User: The target is an ABM domain-containing protein from Gammaproteobacteria.

Target sequence: MIIVHGTFPIRSEVRDDAISLMREMVMASRSEHGCVSYEFYVGLTDPNTLLLFQEWESVEALQGHYETDHMEDFLKALPEVLDGEISTRRYEVCSSQDDELDEEDDLMAPPSTPERKDRIIH

Starting nanobody, numbered sequentially along the chain: QVQLQESGGGLVQPGGSLRLSCAASGSIAKYNLVGWYRQAPGKQREPVAISYSGDTTGYAEPVKGRFTISRDNAQNKVYLQMNSLKPEDTAVYYCWLFDLIEAEDSWGQGTQVTVSS

Modelled complex:
């Protein structure tokens, strides 16, 4: 599972346009294959900084997200609505509880190749 | 991580033109998203132009129709053509690359553009 979050400082004079753009992006992204969650949140102490929080089943699903028409439309419009830098971070969740997708053995092995040796077995 | 260096800034009269260049220390082909930001004195750094997948471009409202972003993957360069320059375009201009998969950016050191009569 891949988690990506980022902050989007938006210009106050176009706030309604920015929210509309982001709502369309949320609705389109949630219909994509491999999208677990996708939402923009308003900051309590800075209502013009929005947090995007997104979860994807795999790197391949995230790559597919970046190839969509709605991603192009979103990125094209961003310079019109941003009032600063986007700040982003990516996380890979290495301990999934989804046992149906385990392709490797989960052994009590010494820590020589930790994630490869510690994988869950079906 | 790629290192970025801007050039082409300087002093220009209102109505003039400049072409900014950003040279990368390595391949930029994997960066689907590239752009230019600027920072005026006393302001936050703001986006100016982006190029996505080579075909799609977006511009901030104040620069639409005057600025053109382009890239050359073979030479690992990003450009900003700035026409009809105005005093409000005075800023430090930064080249920016974004790795969409890793969610990481790379920034240049900036080049000063001053538009003054």
């Amino acid at each position: 599972m891949i988690i990506v979050h980022g902050t989007f400082p938006i210009r106050s004079e176009v706030r309604d346009d920015a929210i509309s753009l982001m709502r369309e992006m949320v609705m389109a992204s949630r219909s994509e294959h491999g999208c677990v969650s996708y939402e923009f949140y308003v900051g309590l102490t800075d209502p013009n900084t929005l947090l995007l929080f997104q979860e994807w089943e795999s790197v391949e699903a995230l790559q597919g997200h970046y190839e969509t028409d709605h991603m192009e439309d979103f990125l094209k419009a961003l310079p019109e609505v941003l009032d600063g830098e986007i700040s982003t971070r990516r996380y890979e969740v290495c301990s999934s509880q989804d046992d149906e997708l385990d392709e490797e053995d989960d052994l009590m092995a010494p820590p020589s190749t930790p994630e490869r040796k510690d994988r869950i077995i079906h | 991580q790629v290192q970025l260096q801007e050039s082409g800034g300087g002093l220009v009269q209102p109505g003039g033109s400049l072409r900014l260049s950003c040279a990368a220390s390595g391949s930029i082909a994997k960066y689907n998203l590239v752009g230019w930001y600027r920072q005026a004195p006393g302001k936050q750094r703001e986006p100016v132009a982006i190029s996505y997948s080579g075909d799609t471009t977006g511009y901030a409202e104040p620069v639409k129709g005057r600025f053109t972003i382009s890239r050359d993957n073979a030479q690992n360069k990003v450009y900003l053509q700035m026409n009809s320059l105005k005093p409000e375009d005075t800023a430090v201009y930064y080249c920016w690359l974004f790795d969409l998969i890793e969610a990481e950016d790379s920034w240049g050191q900036g080049t000063q553009v001053t538009v003054s009569s």

Advisor: All structures and binding changes described here are computed predictions, not measurements.

User: What's the binding verdict on Y52H with L100I?

Advisor: Indifferent: no real change is predicted. In CDR2, H52 keeps tyrosine's hydrogen bond to the target's Y66 backbone and its packing on L75, but loses E72. In CDR3, I100 still touches target Y66, without the backbone hydrogen bond. These losses seem tolerable, and the starting design remains the baseline.

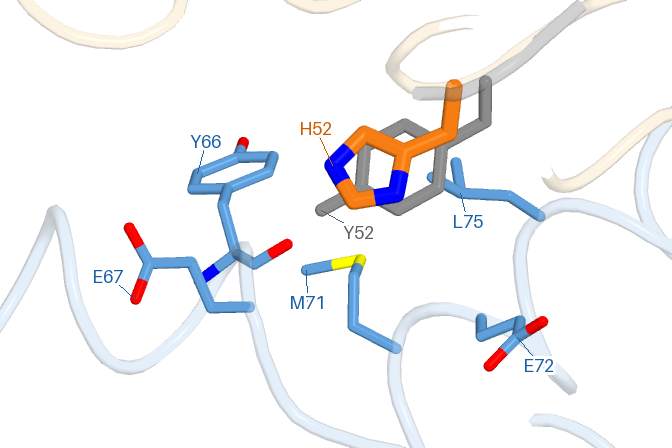
Y52H near target Y66, E72 and L75, with the old side chain gray, the new one orange and target residues blue. The close-ups each come from a single predicted structure, whose polar contacts are dashed; the description keeps to bonds found in a majority of the models.

User: What do F98P and A103G do to affinity?

Advisor: They lower it sharply in the prediction. P98 loses phenylalanine's packing on target T88, and G103 trades contacts with target T88 and R90 for a backbone hydrogen bond to H122. Proline and glycine may disturb the shape CDR3 needs against this target strand.

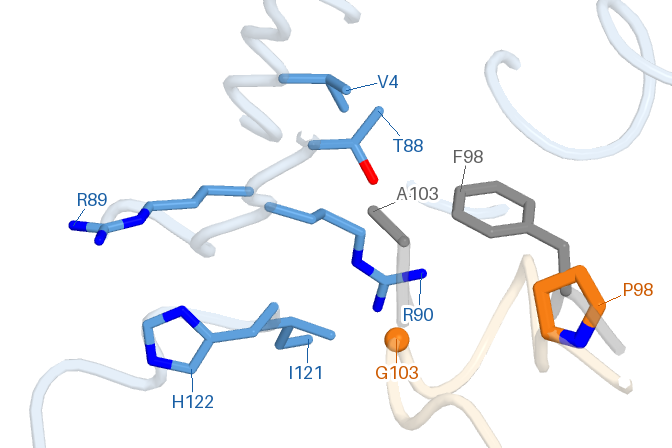
A103G and F98P near target T88, R90 and H122.

User: Might the F98L, I101L variant bind more poorly?

Advisor: No; it is expected to bind better, and becomes the baseline. L98 still packs on target T88. L101 keeps its backbone hydrogen bond to target R90 and its contact with Q63, exchanging Y66 for V59 and L62. Leucine may reach that hydrophobic patch more easily, though neither substitution is tested alone.

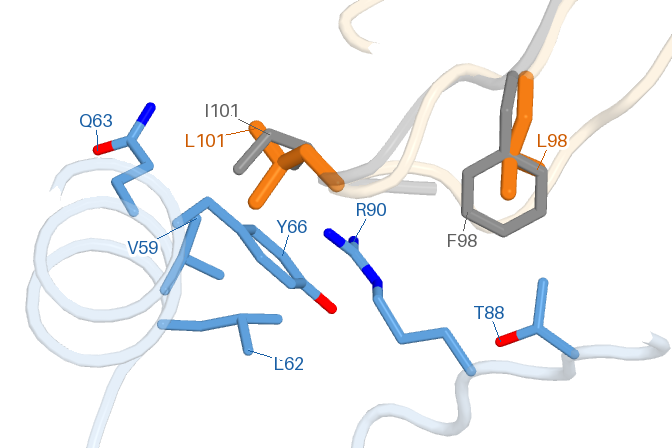
I101L and F98L near target V59, L62, Q63 and T88.

User: What happens to binding if we go with L33E, I50M and T56N?

Advisor: Predicted binding gets much weaker, and no reliable bound arrangement emerges. In the baseline, binder L33, I50 and T56 contact target L75, P79 and E72, respectively. Placing a charged glutamate against hydrophobic L75 is one plausible problem.

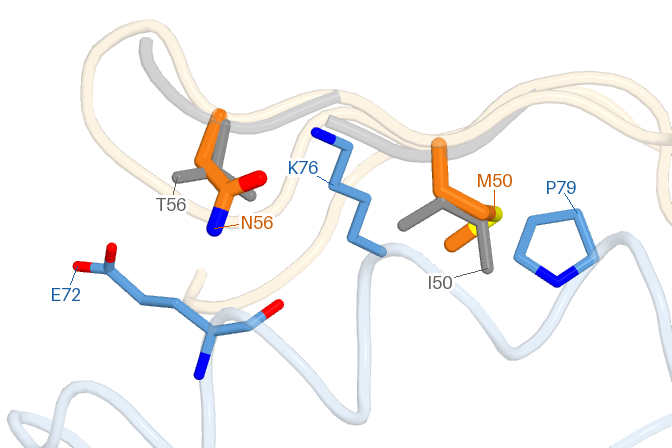
T56N and I50M laid onto the baseline's pose, near target E72, K76 and P79.

User: Would the binder bind better or worse after Y52L, G58H and Y59T?

Advisor: Much worse, by prediction. L52 cannot make tyrosine's hydrogen bond to target Y66. H58 presses on target P79 and E80, which glycine hardly approached, while T59 makes no lasting contact. Binder framework residues P47 and K64 lose packing too, suggesting that bulk at 58 displaces them.

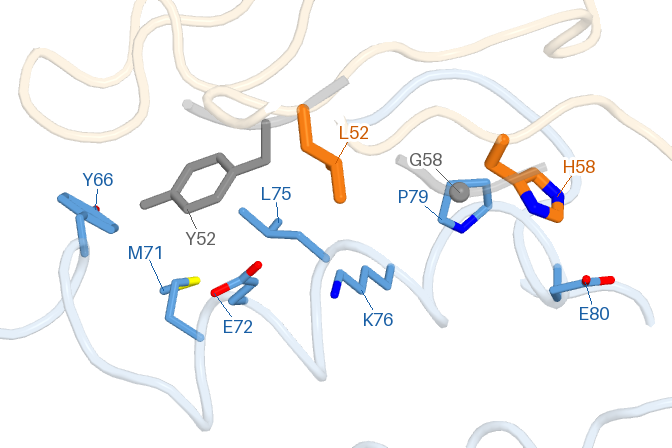
Y52L and G58H near target Y66, L75, P79 and E80.

User: What's the verdict on Y59R, L100M and A103D?

Advisor: Unfavorable: far weaker binding is predicted. R59 stays peripheral, and M100 adds target M71 and L75 but loses the backbone hydrogen bond to Y66. D103 only grazes the target's T88 to R90 strand, where alanine sat snugly, so aspartate may fit poorly despite the nearby arginine.

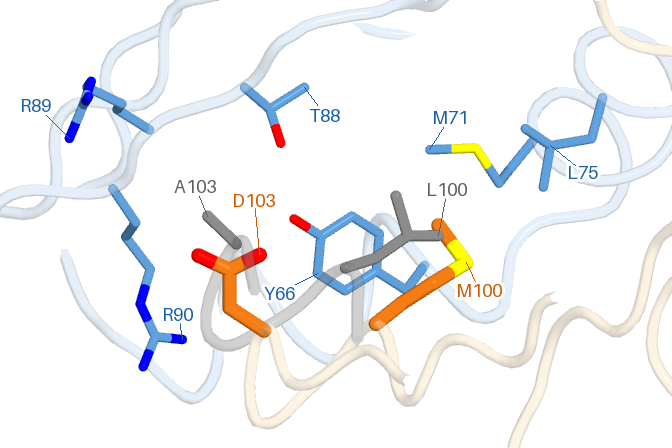
A103D and L100M near target Y66, L75, T88 and R90.

User: What do Y52Q and G58D do to affinity?

Advisor: They greatly lower predicted affinity, leaving the complex uncertain. Q52 replaces a ring that packed on target M71, E72 and L75. D58 adds a charged side chain near target K76 and P79, where there may be little room.

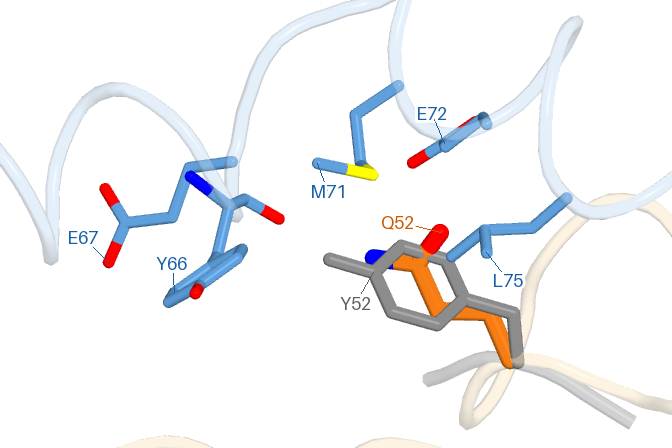
Y52Q laid onto the baseline's pose, near target Y66, M71, E72 and L75.

User: Might G58D with A103V bind more poorly?

Advisor: Yes, much poorer binding is expected, again without a dependable pose. Branched valine may crowd the target strand that binder A103 rested on. G58D is shared with the previous design, which casts suspicion on it without isolating it.

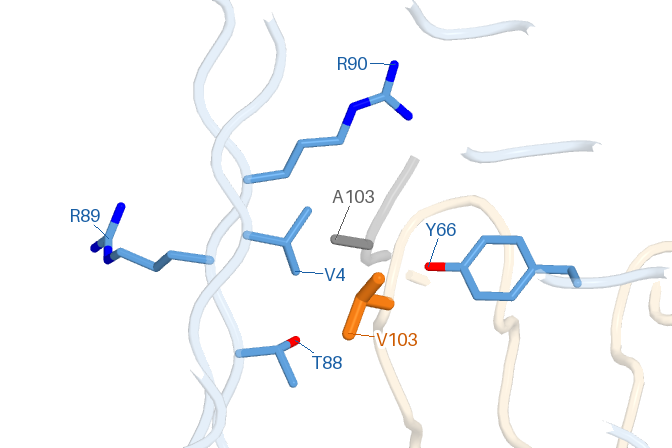
A103V near target T88, R89 and R90.

User: What happens with L33F, Y52L and L98V?

Advisor: Modelled binding weakens greatly. In CDR1, F33 keeps leucine's contact with target L75 but adds none. L52 loses target M71 and the hydrogen bond to Y66. V98 no longer holds target T88, perhaps because valine is too short.

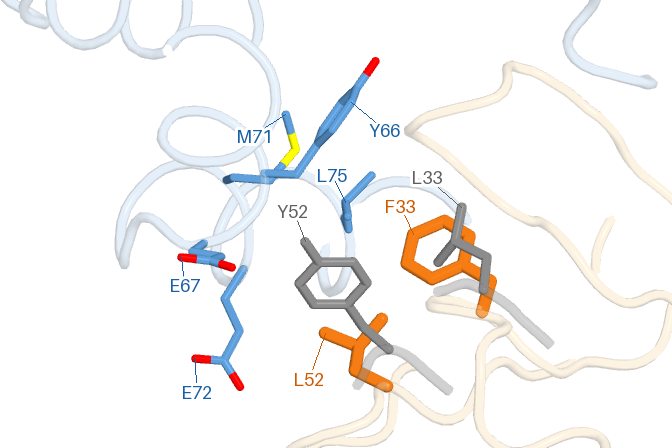
Y52L and L33F near target Y66, M71, E72 and L75.

User: Better or worse after S53R, L100D and A103K?

Advisor: Far worse in the model, which finds no convincing pose. Binder S53 only brushed target E72, but L100 packed on target Y66, where a charge seems ill suited. K103 would bring a long, positive side chain toward target R89 and R90.

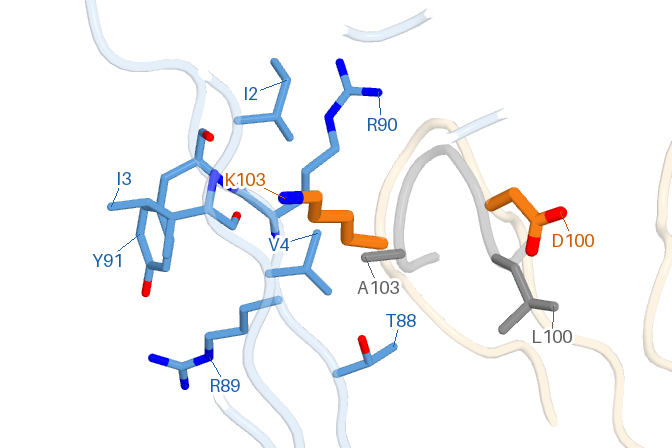
A103K and L100D laid onto the baseline's pose, near target T88, R89 and R90.

User: What's the verdict on Y52L, E102R and A103S?

Advisor: Favorable: stronger binding is predicted, and this becomes the baseline. S103 stays small and adds a hydrogen bond to target T88, a plausible benefit. L52 keeps packing on target E72 and L75, and binder L100 gains L75. The hydrogen bond from binder 52 to target Y66 and the salt bridge from binder 102 to target R90 both disappear, so neither seems essential.

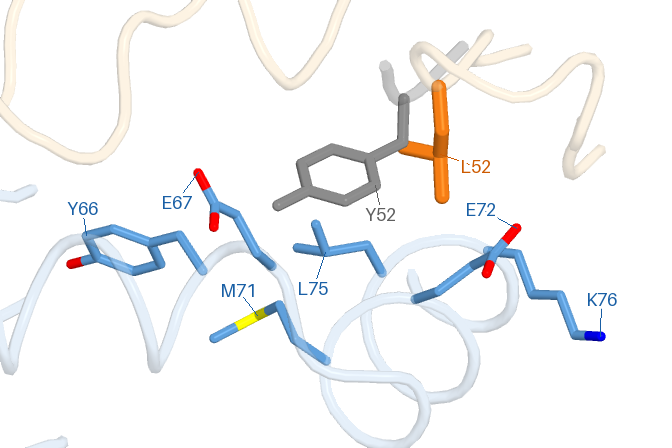
Y52L near target Y66, E72 and L75.

User: What do I50T and T56L do to affinity?

Advisor: They reduce it substantially, according to the prediction. The smaller, more polar T50 keeps target P79 but loses K76. L56 also loses target K76 and, lacking a hydroxyl, cannot hydrogen-bond to E72. Together they seem to loosen CDR2's hold on this helix.

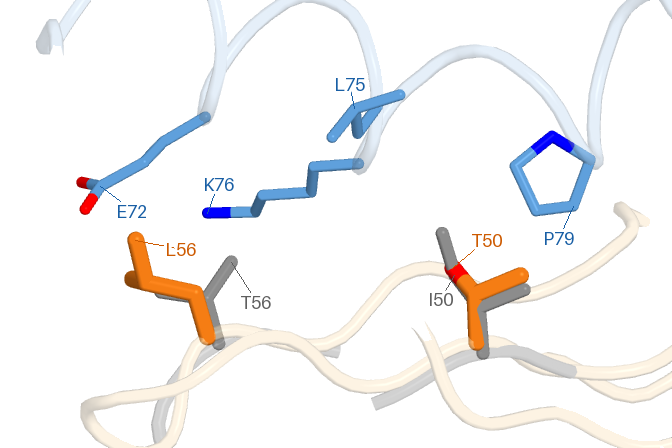
T56L and I50T near target E72, K76 and P79.

User: Might L52K, L98F and S103A give poorer binding?

Advisor: No; predicted binding is similar, and the baseline stays. K52 forms a salt bridge with target E67 while still packing on L75. F98 sits more firmly on target T88, but A103 gives up serine's hydrogen bond to it. Gains and losses may cancel.

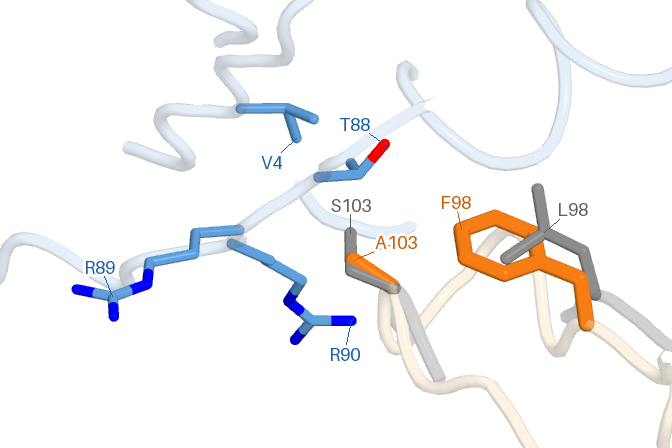
S103A and L98F near target T88, R89 and R90.

User: What happens if we go with N32Y, Y59I and L100R?

Advisor: Binding is predicted to get far weaker. Y32 loses asparagine's faint contact with target Y66, and I59 remains marginal. R100 gains a backbone hydrogen bond to target Y66 but loses L75, while binder L101 loses target L62. Charge may be unwelcome amid this hydrophobic packing.

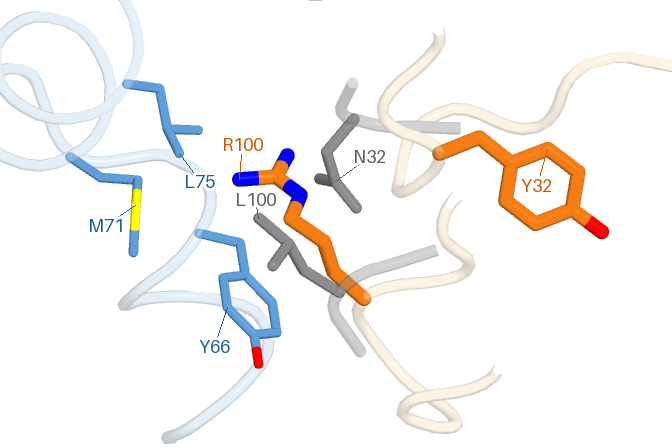
L100R and N32Y near target Y66, M71 and L75.

User: Would binding be better or worse after I50L and L101W?

Advisor: Much worse, the model suggests. L50 loses target K76. W101 keeps leucine's contacts and adds target V59, but binder P47, L52 and L100 all lose packing on the target. The large ring may shift the binder, costing more than it gains.

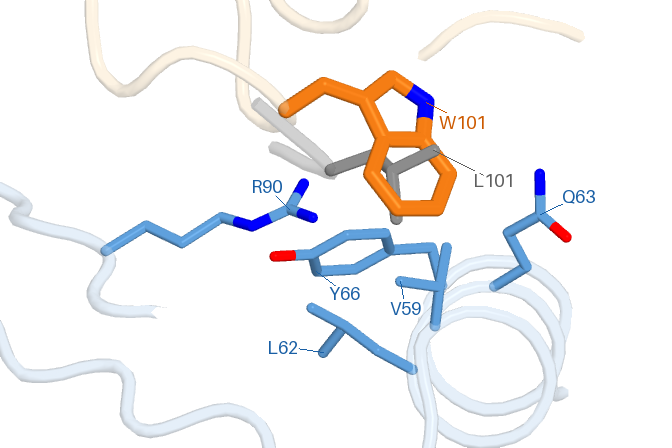
L101W near target V59, L62, Q63 and Y66.

User: What's the verdict on L33Y, L52I and L101M?

Advisor: Unfavorable: predicted binding is much weaker. Y33 and M101 keep their predecessors' target contacts, and I52 adds target K76. Binder L100 loses target L75 and binder E46 loses a salt bridge to target R11, but the contacts don't readily explain so large a drop.

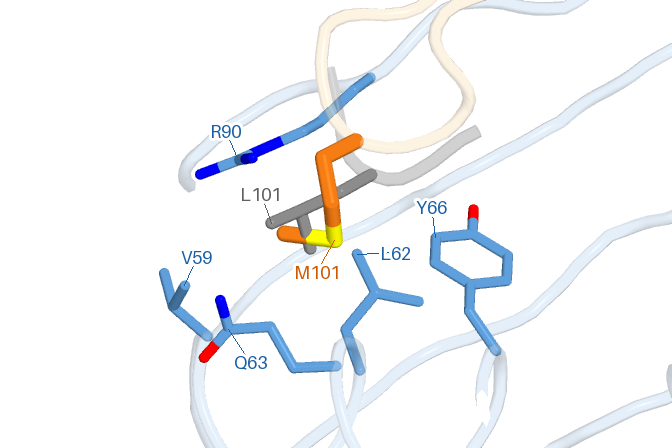
L101M near target L62, Q63, Y66 and R90.

User: What do A29G and I50M do to affinity?

Advisor: They raise predicted affinity, giving a new baseline. M50 keeps target P79 and loses K76, while binder 29 has no lasting target contact before or after. The gains appear nearby in CDR1: K30 forms a salt bridge with target E67, and Y31 packs on target Q63 and Y66. Glycine may let this loop settle closer, though methionine's share is unresolved.

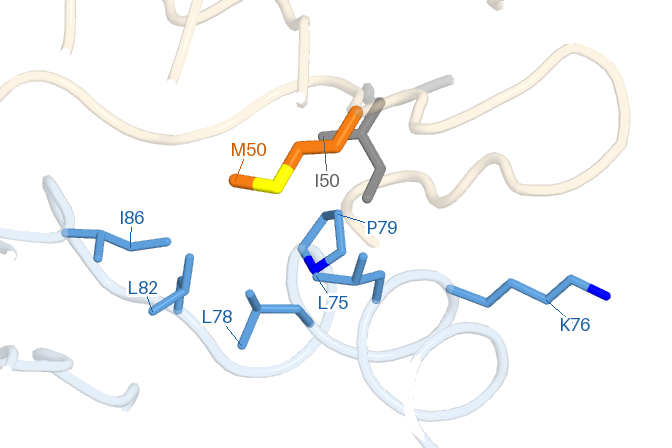
I50M near target L75, K76 and P79.

User: Might the L100F, R102L variant bind more poorly?

Advisor: Yes, poorer binding is expected. F100 adds packing on target L75 but loses the backbone hydrogen bond to Y66. L102, like arginine, only skims target R90. The ring may sit less comfortably than leucine, but the two effects aren't separated.

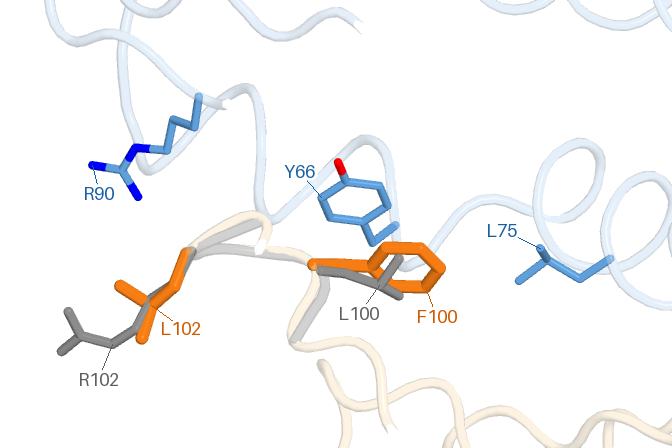
L100F and R102L near target Y66, L75 and R90.

User: What happens with M50I, Y59H and L101M?

Advisor: Predicted binding gets weaker. I50 adds target L75 to its contact with P79, H59 stays at the edge, and M101 matches leucine's contacts. Binder P47 and A60 even gain target P79, so the contacts leave this decline unexplained.

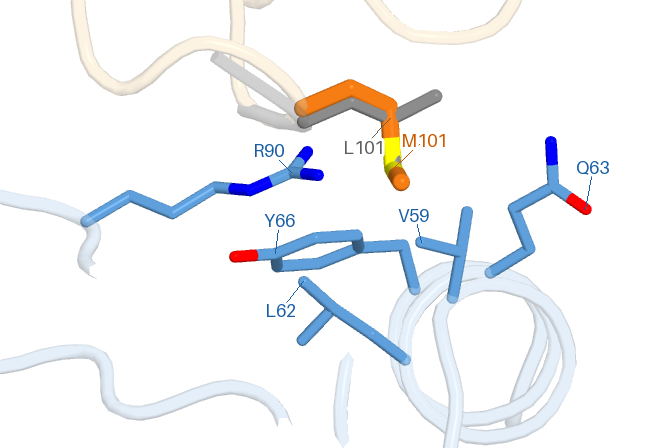
L101M near target L62, Q63, Y66 and R90.

User: Which design is best overall?

Advisor: The one carrying A29G, I50M, Y52L, F98L, I101L, E102R and A103S. It is predicted to bind far better than the start, with a confidently modelled interface.

Its sequence: QVQLQESGGGLVQPGGSLRLSCAASGSIGKYNLVGWYRQAPGKQREPVAMSLSGDTTGYAEPVKGRFTISRDNAQNKVYLQMNSLKPEDTAVYYCWLLDLLRSEDSWGQGTQVTVSS

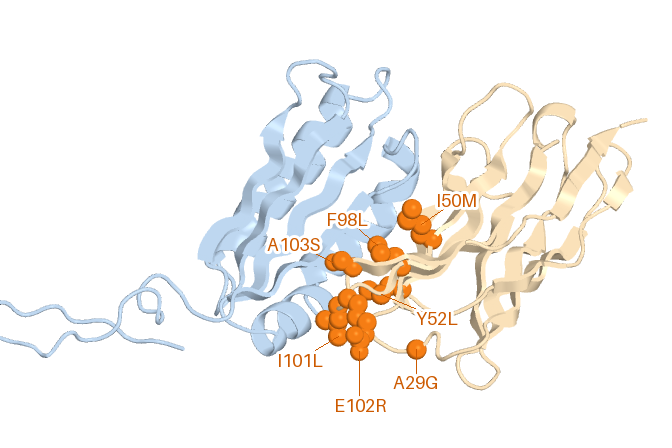
The final complex, with the target pale blue, the binder pale orange and side chains that differ from the start as orange spheres.

User: What does this target want from a binder?

Advisor: The predictions favor moderately sized hydrophobic side chains against the target's helices: binder L33 and L52 on L75, M50 on P79, L100 on Y66, and L101 on L62, Q63 and Y66. Position 52 seems adaptable, also accepting tyrosine, histidine or lysine in some combinations.

Along the target's T88 to R90 strand, they favor leucine or phenylalanine at binder 98, a backbone hydrogen bond from 101, and small serine or alanine at 103.

Polar contacts complete the interface: binder K30 and Y31 meet target E67, while framework R45 and K64 form salt bridges with target E85 and E80. Binder Y37 and W107 also pack on target E85.

Since substitutions come in groups, the warnings are tentative. The predictions favor keeping binder T56 and G58, and avoiding charge at 33 or 100, aromatic rings at 33 or 101, proline or valine at 98, and glycine, branching or charge at 103.